Fitting a nanobody to a helix-turn-helix regulator

A surface made of short helices and loops poses a mixed chemical problem. Oily side chains, charged groups and exposed backbone lie close together, and a binder that pushes water away from one must also accommodate its neighbours. Here that surface belongs to a helix-turn-helix transcriptional regulator from an Acidobacteriota bacterium, and the binder is a 115-residue nanobody.

The target sequence: MDVTRIRQAVRSRLATLGVSQHALARALGVSQATLSLWLNGHREPPAGFEAAAMAELDVIEAAERAATEARTEALARGRADRTGEWRPGVRRKRHGREPARR

The starting nanobody: EVQLVESGGGLVQTGDSLRLSCAASGSTFGSRVMAWFRQAPGKQRELVARVNAFDDPDYADFAKVRFTISRDTAKQTVYLQMSSLRPEDTAVYYCAVRLAYPDYWGQGTQVTVSS

A model of the two together, with the target as the first chain:
């Protein structure tokens, strides 16, 4: 029920990890607008929001470390084709976090 | 590495029902977003249904009435119940799990609906 504390905790972790609200919203499967309303206090987040957000941030942090290790290994062994892109019907420009060369 | 195993596809007749299953393996893959996509020959892959971190489903317009996505979080398994199948539902159905980066895809399961 301490919604202010929850919002601050999530925002603080986003800043610490360098993760955008867009990335978190994507990982939670909600719109960025919905996440923004939760984080700015215009709407109460659903029950379990803090736990879900922190779990997704843990996954993002682990995935970034694994991707860095995989890129380092691939460069040491020669270039391999890079990641594919998942488009769940959202229209937007490609971001630098998902570079594709197809 | 995440592995996704789809099952439940096959050849059925118009009007039949099928239930697709997708099990995700990997203890590091507690992703909350799981989805079904489909791709018919010569068409782009399109979203069918997804379930977000809060078990909220979202459906493509063609699927809203006839298909139901559900999840068993204990088994890390997502289901797609398809009813009143039509020949235009013929496609390869792919399971996907969204982690922030990267996304993971299954190999797909063929659904063929005959007249």
């Amino acid at each position: 029920m301490d919604v202010t504390r929850i919002r601050q905790a999530v925002r603080s972790r986003l800043a610490t990890l360098g993760v955008s609200q867009h990335a978190l919203a994507r990982a939670l499967g909600v719109s960025q607008a919905t996440l923004s309303l939760w984080l700015n206090g215009h709407r109460e987040p659903p029950a379990g929001f803090e736990a879900a957000a922190m779990a997704e941030l843990d996954v993002i942090e682990a995935a970034e470390r694994a991707a860095t290790e995989a890129r380092t290994e691939a460069l040491a062994r020669g270039r391999a084709d890079r990641t594919g892109e998942w488009r769940p019907g959202v229209r937007r420009k490609r971001h630098g976090r998902e570079p594709a060369r197809r | 590495e995440v592995q996704l195993v789809e099952s439940g596809g096959g050849l059925v007749q118009t009007g039949d029902s099928l239930r697709l299953s997708c099990a995700a393996s990997g203890s590091t893959f507690g992703s909350r977003v799981m989805a079904w996509f489909r791709q018919a020959p010569g068409k782009q892959r399109e979203l069918v249904a997804r379930v977000n971190a809060f078990d909220d489903p979202d459906y493509a317009d063609f699927a809203k009435v006839r298909f139901t996505i559900s999840r068993d979080t204990a088994k890390q398994t997502v289901y797609l119940q398809m009813s009143s199948l039509r020949p235009e539902d013929t496609a390869v159905y792919y399971c996907a799990v969204r982690l922030a980066y990267p996304d993971y895809w299954g190999q797909g399961t063929q659904v063929t609906v005959s007249s």

All structures and outcomes here come from computer prediction, with nothing measured in a lab. Each round is compared with the baseline, the best design so far. Mutations always refer to the nanobody, whose binding loops are CDR1, CDR2 and CDR3. Numbering is sequential along each chain and follows no antibody scheme.

Round 1 makes R98I, Y101I and P102F in CDR3. The starting nanobody cannot be placed reliably on the target, so the old contacts are unknown. The trio is predicted to stabilize the complex and becomes the baseline. I101 now rests against target I60, I98 grazes target R26, A27 and E56, and F102 brushes target R92 and R94. A more hydrophobic loop, freed of a rigid proline, may fit the helices better, though no single mutation can take the credit.

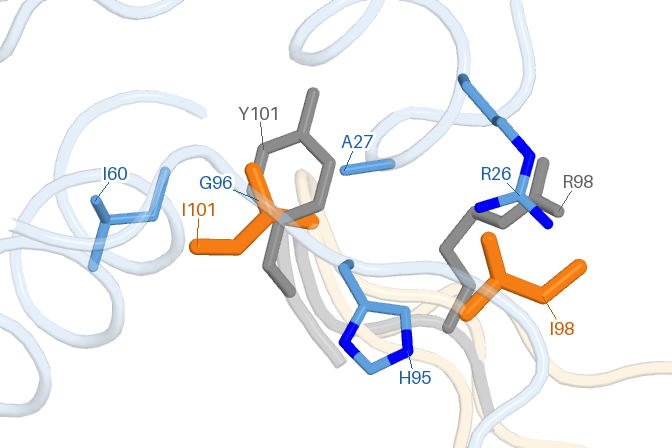
Y101I and R98I near target R26, A27 and I60, with the old binder overlaid on the new pose, old side chains gray, new ones orange and target residues blue. Each close-up shows one of several predicted models, with close polar atoms joined by dashes; the description keeps to bonds found in a majority of the models.

Round 2 tries R32I, R50T and A100W. In CDR1, R32 lies along target A55 and E56, forming a salt bridge with the latter. R50 in CDR2 meets target G29, and A100 in CDR3 meets target I60. Predicted affinity is far lower, and no dependable binding geometry emerges. Losing the charge pair or forcing tryptophan into an alanine's space could each be responsible.

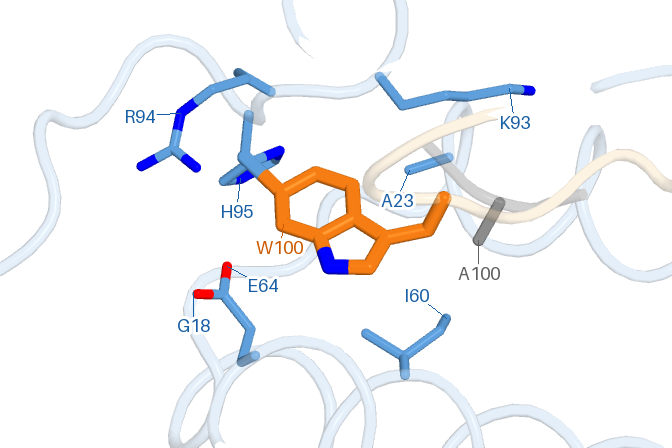
A100W beside target A23, I60 and E64.

Round 3 combines F54E, L99Y, A100T and I101Q. F54, in CDR2, nestles among target L28, V30, W38, P46, F49 and A52. L99 skims target R26, A27, E56 and V59, while A100 and I101 lean on target I60. The set is predicted to be highly deleterious, leaving the nanobody's position uncertain. Glutamate is a natural suspect, since burying a charge among nonpolar residues is costly.

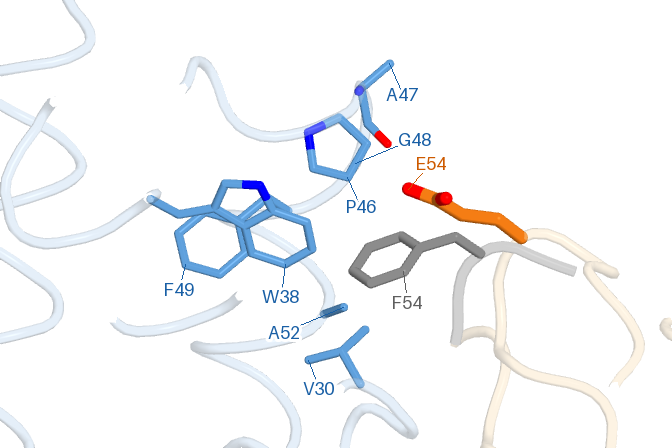
F54E overlaid on the baseline pose, among target V30, W38, P46 and F49.

Round 4 makes only A100S, adding a hydroxyl to the methyl group that touches target I60. It scores below the baseline. Serine still meets I60, but the nanobody moves, bringing its L99 against target V59 and its F102 against target A63. These added contacts do not explain the decline. Possibly the hydroxyl gives up water without finding a hydrogen bond partner.

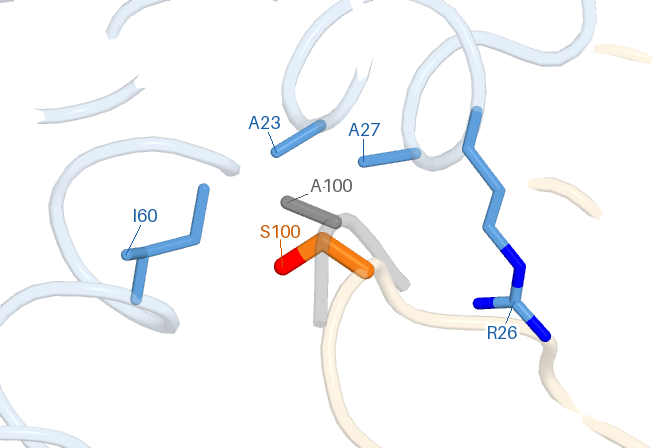
A100S with target A23, R26, A27 and I60.

Round 5 brings R32G, R50D, F54W and I98L. The old residues respectively pair with target E56, touch target G29, fill the hydrophobic pocket around target W38, and graze target R26, A27 and E56. The combination is predicted to destabilize the complex severely, and its contacts cannot be trusted. Tryptophan may be too large for the pocket, but replacing two arginines with glycine and an acid could matter as much.

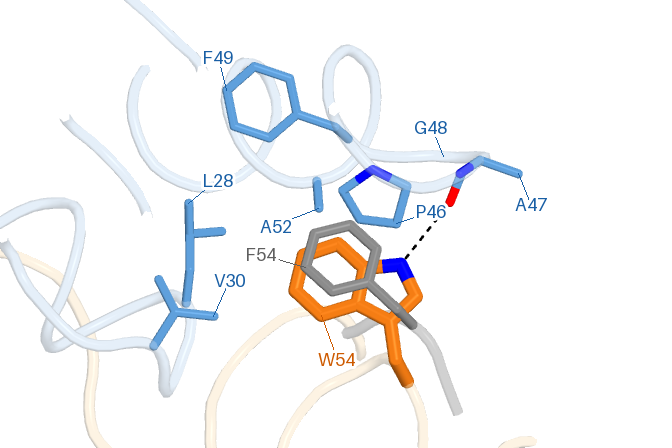
F54W near target L28, V30, P46 and F49.

Round 6 changes CDR2 with R50W, N52I and F54L. R50 and N52 both sit against target G29, with N52 hydrogen bonding to its backbone, and F54 occupies the pocket. This variant scores far below the baseline and has no clear placement. Isoleucine's side chain cannot make that hydrogen bond, and leucine probably fills the pocket less fully than a ring does.

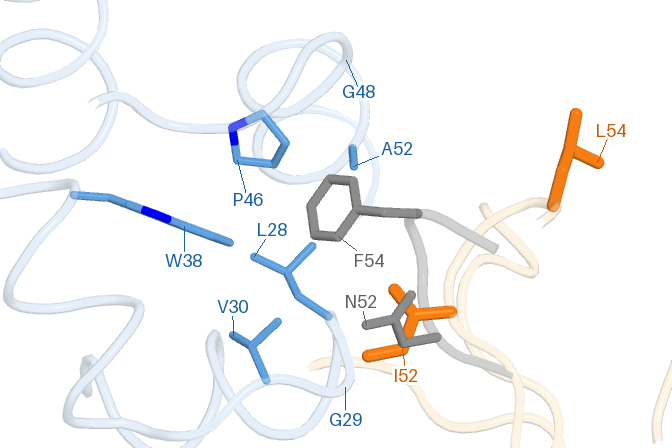
F54L and N52I overlaid on the baseline pose, near target L28, G29 and W38.

Round 7 introduces R32W, L99K and D103Y. R32 forms its salt bridge with target E56, D103 in CDR3 forms another with target R26, and L99 lightly touches both partners. The mutations are predicted to be harmful. The new interface is unresolved, but removing both charge pairs is a plausible cause.

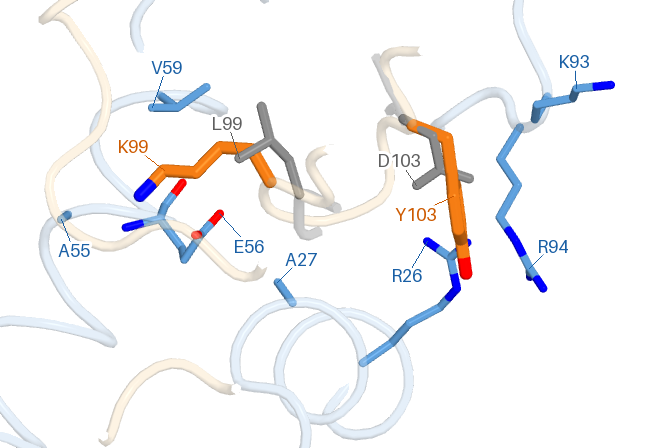
D103Y and L99K overlaid on the baseline pose, near target R26, E56 and V59.

Round 8 tests L99I alone, replacing the leucine that skims target R26, A27, E56 and V59. Predicted affinity is far higher, and I99 is carried forward. Both I99 and its neighbour A100 now press against target V59, while binder S31 loosens from target A52. Isoleucine has the same atoms as leucine but branches closer to the backbone, which may help seat the loop against the helix.

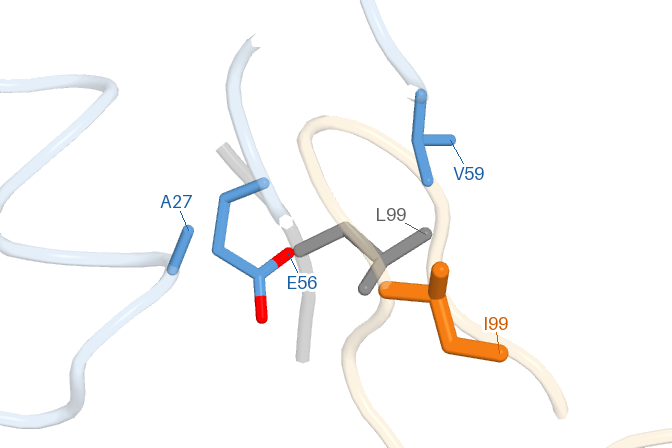
L99I beside target A27, E56 and V59.

Round 9 makes I98V, I101S and F102L. In the new baseline, I98 grazes target R26 and A27, I101 only brushes target I60, and F102 rests on target A63. The result is predicted to be strongly deleterious. V98 keeps its light contacts, S101 hydrogen bonds to target A23 and R26, and L102 skims R26. The nanobody repositions, losing the contact of I99 with target V59 and a backbone hydrogen bond from A100 to target E56. The new polar contacts apparently cannot repay those losses.

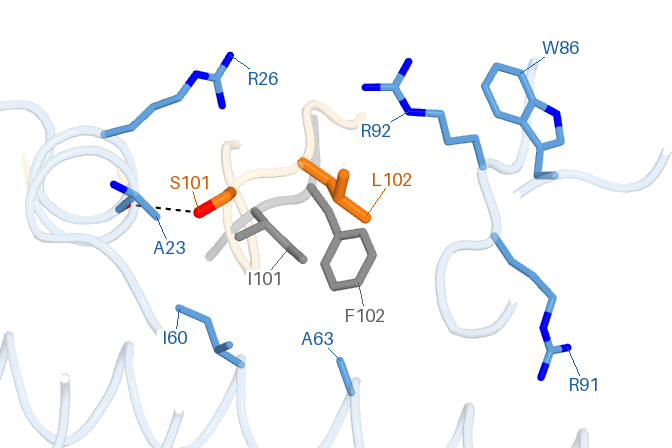
I101S and F102L with target A23, R26, I60 and A63.

Round 10 tries T28G, at a CDR1 position with no consistent target contact. It is predicted to be neutral, so the baseline keeps threonine. Glycine also stays clear of the target, which probably explains the tolerance. Binder R50 gains a hydrogen bond to the backbone of target G29, without evident benefit.

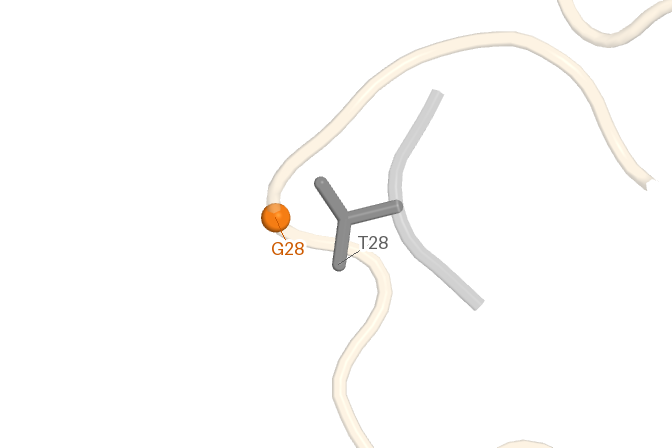
T28G, with no target residue close enough to draw.

Round 11 puts I99Y, A100R and D103W into CDR3. I99 touches target V59, A100 fits against target V59 and I60 while bonding to E56, and D103 pairs with target R26. Predicted affinity falls sharply, and no credible arrangement remains. The larger side chains may crowd the helix, and tryptophan cannot replace the salt bridge.

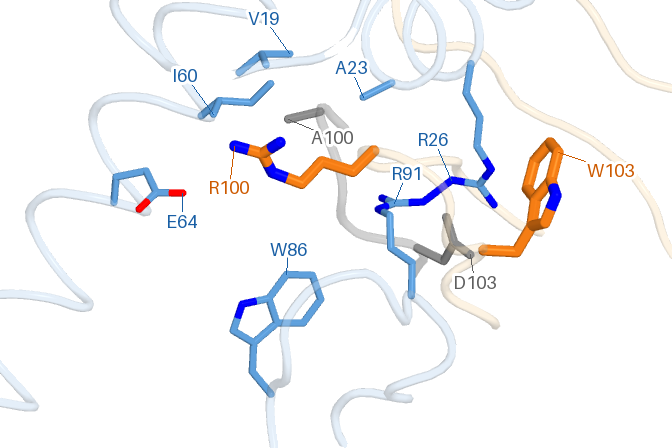
A100R and D103W overlaid on the baseline pose, near target A23, R26 and I60.

Round 12 combines R32N, R50G, I99G and Y104I. R32 pairs with target E56, R50 brushes target G29, I99 meets target V59, and Y104 has no regular partner. The variant scores far below the baseline. N32, G50 and I104 make no lasting contact. CDR3 slides over, with G99 and I98 meeting target R26 and A100 leaving target V59 for A23. The salt bridge and the isoleucine at 99 may both help hold the nanobody in register.

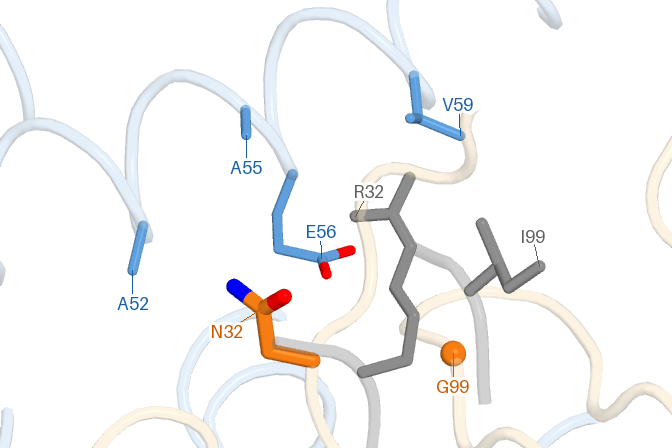
I99G and R32N with target A52, A55, E56 and V59.

Round 13 applies S31G, R50S, I101T and D103E. S31 lightly touches target A52 and E56, as R50 does target G29 and I101 does target I60, while D103 pairs with target R26. These mutations are predicted to destabilize the complex. In an altered orientation, E103 preserves the salt bridge, G31 grazes target E56, S50 loses contact, and T101 brushes target R26 in place of I60. Keeping the charge pair seems insufficient when the lighter contacts change.

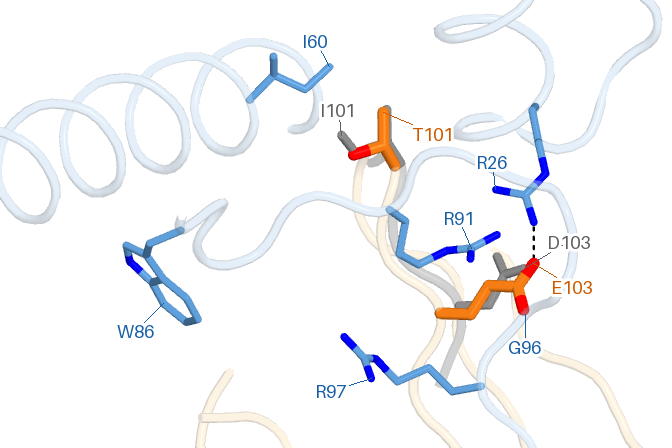
D103E and I101T near target R26 and I60.

Round 14 makes R32G, I98L, I99G and I101R. R32 and I99 hold target E56 and V59, while I98 skims target R26 and A27 and I101 skims target I60. Predicted affinity is lower. R101 lies along target I60, forms a salt bridge with target E64 and hydrogen bonds to the backbone of target L17 and G18. The other new residues make only glancing contacts, and as the nanobody moves, F54 slips from target L28 and A100 from target V59. Those losses likely outweigh whatever the arginine adds.

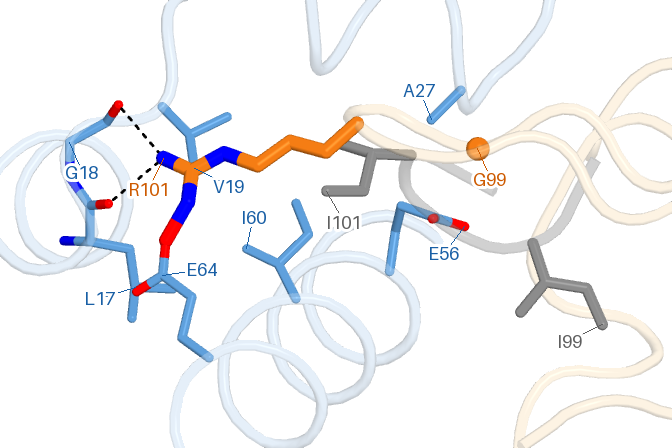
I101R and I99G with target L17, G18, E56, I60 and E64.

Round 15 tests S31H, R32D and D103E. S31 grazes target A52 and E56, and the other two supply the salt bridges to target E56 and R26. The set is predicted to be very harmful, with no reliable docking. Charge reversal at 32 is a likely contributor, since aspartate would face the negative charge of target E56.

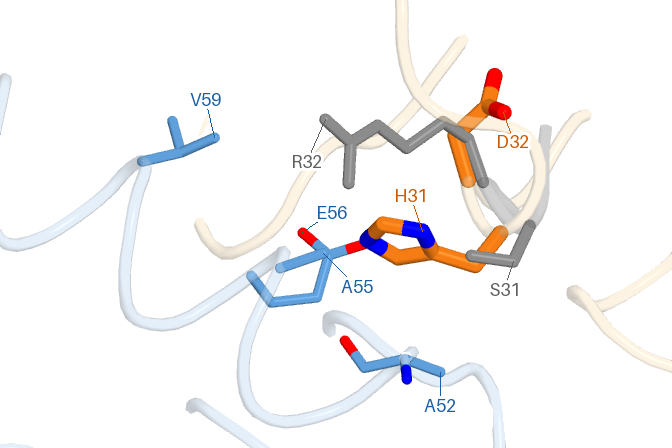
S31H and R32D overlaid on the baseline pose, near target A52, A55 and E56.

Round 16 brings R32L, R50Y and F54Y, at the positions facing target E56, target G29 and the pocket. It scores far below the baseline, and the binding mode becomes uncertain. Tyrosine adds only a hydroxyl to F54, which may suit a nonpolar pocket poorly, but the loss of both arginines clouds that reading.

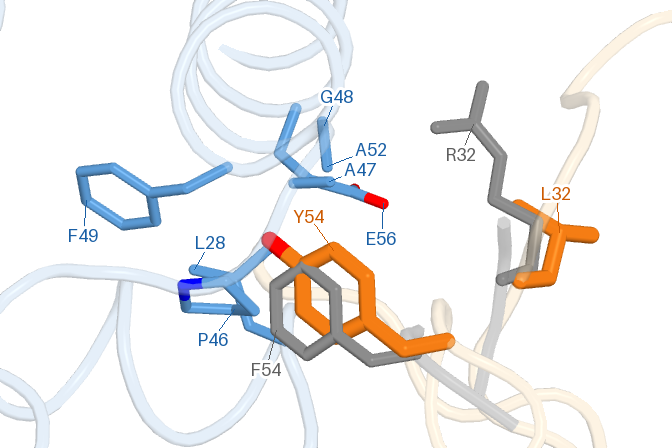
F54Y and R32L overlaid on the baseline pose, near target L28, P46, F49 and E56.

Round 17 combines N52H, A100H, I101V and F102Y. N52 bonds to the backbone of target G29, and the three CDR3 residues follow the target helix through E56, V59, I60 and A63. The predicted effect is strongly deleterious. No trustworthy contacts are available to explain it, though histidine could be too bulky at either position.

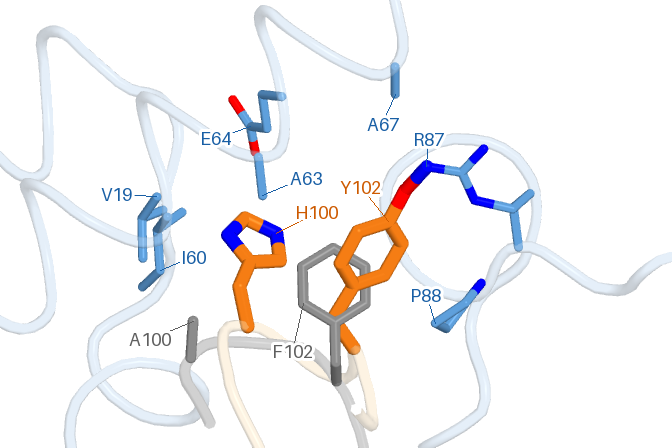
A100H and F102Y near target I60, A63 and E64.

Round 18 introduces T28G, F29V, S31V and R50K. T28 and F29 have no regular target partners, S31 grazes target A52 and E56, and R50 brushes target G29. The group is predicted to be beneficial, and all four mutations enter the baseline. K50 keeps the light touch on target G29, while the new CDR1 residues make no persistent contact. The nanobody resettles so that F102 also reaches target V59. That suggests an indirect effect on seating, since the mutated residues' own contacts do not explain the gain.

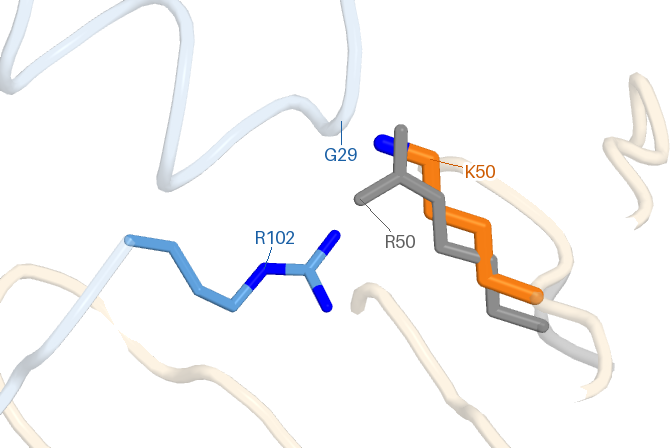
R50K with target G29 and R102.

Round 19 makes F54Y, A100G and F102V. F54 fills the pocket, A100 meets target E56, V59 and I60, and F102 lies against target V59, A63 and R97. Predicted affinity is much lower, with no well-defined complex, so the baseline stands. Trimming two side chains probably removes useful packing, and tyrosine's hydroxyl may add to the cost.

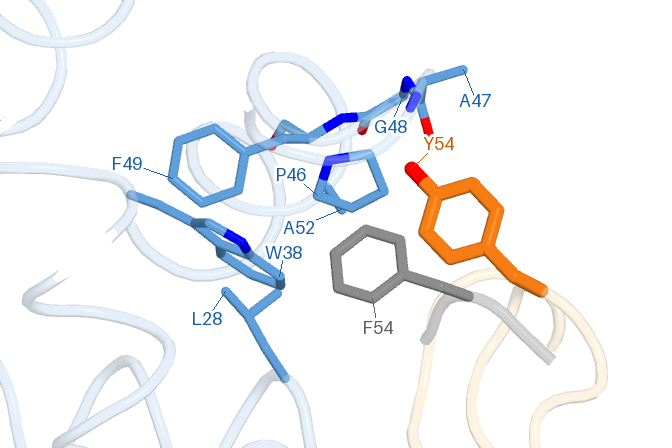
F54Y overlaid on the baseline pose, among target L28, W38, P46 and F49.

The best design is the one from round 18, which scores far above the start. It carries T28G, F29V, S31V, R50K, R98I, L99I, Y101I and P102F, and its interface is predicted with confidence.

The final sequence: EVQLVESGGGLVQTGDSLRLSCAASGSGVGVRVMAWFRQAPGKQRELVAKVNAFDDPDYADFAKVRFTISRDTAKQTVYLQMSSLRPEDTAVYYCAVIIAIFDYWGQGTQVTVSS

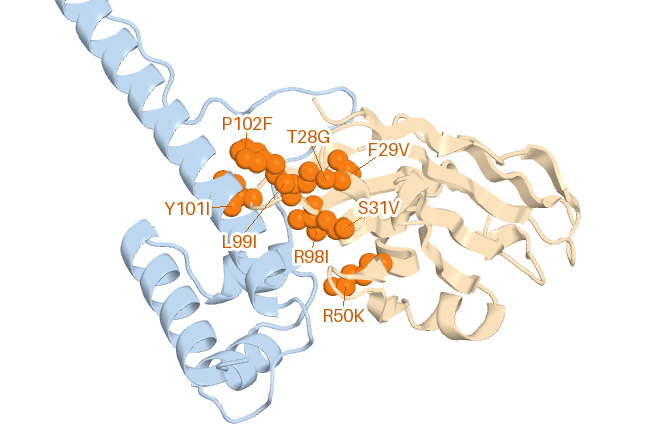
The whole final complex, with the target pale blue, the nanobody pale orange and side chains that differ from the start as orange spheres.

The predictions favor a binder that covers two hydrophobic areas. One is the pocket of target L28, V30, W38, P46, F49 and A52, filled by binder F54. Beside it, binder V33 and A53 lie against target L28, and binder A53 and N52 hydrogen bond to the backbone of target L28 and G29 respectively. Every variant that replaces F54 scores far lower, even with another aromatic ring, although each also carries other mutations.

The other area is the helical face of target V59, I60 and A63. Here the predictions favor a nonpolar CDR3 of a particular shape, with isoleucine at 99, a small alanine at 100, isoleucine at 101 and phenylalanine at 102. Single mutations give the clearest evidence, putting isoleucine far above leucine at 99 and alanine above serine at 100. Framework W105 adds contact with target R97 and E98.

Around these areas, the favored design pairs binder R32 with target E56 and binder D103 with target R26, and keeps a positive residue at binder position 50, though these preferences rest on combined mutations. Binder positions 28, 29 and 31 appear to leave room for change. The predictions argue against removing the salt bridges, putting polar groups into either hydrophobic area, or adding bulk at 100, and they favor preserving the fit at the pocket and helix over gaining hydrogen bonds elsewhere.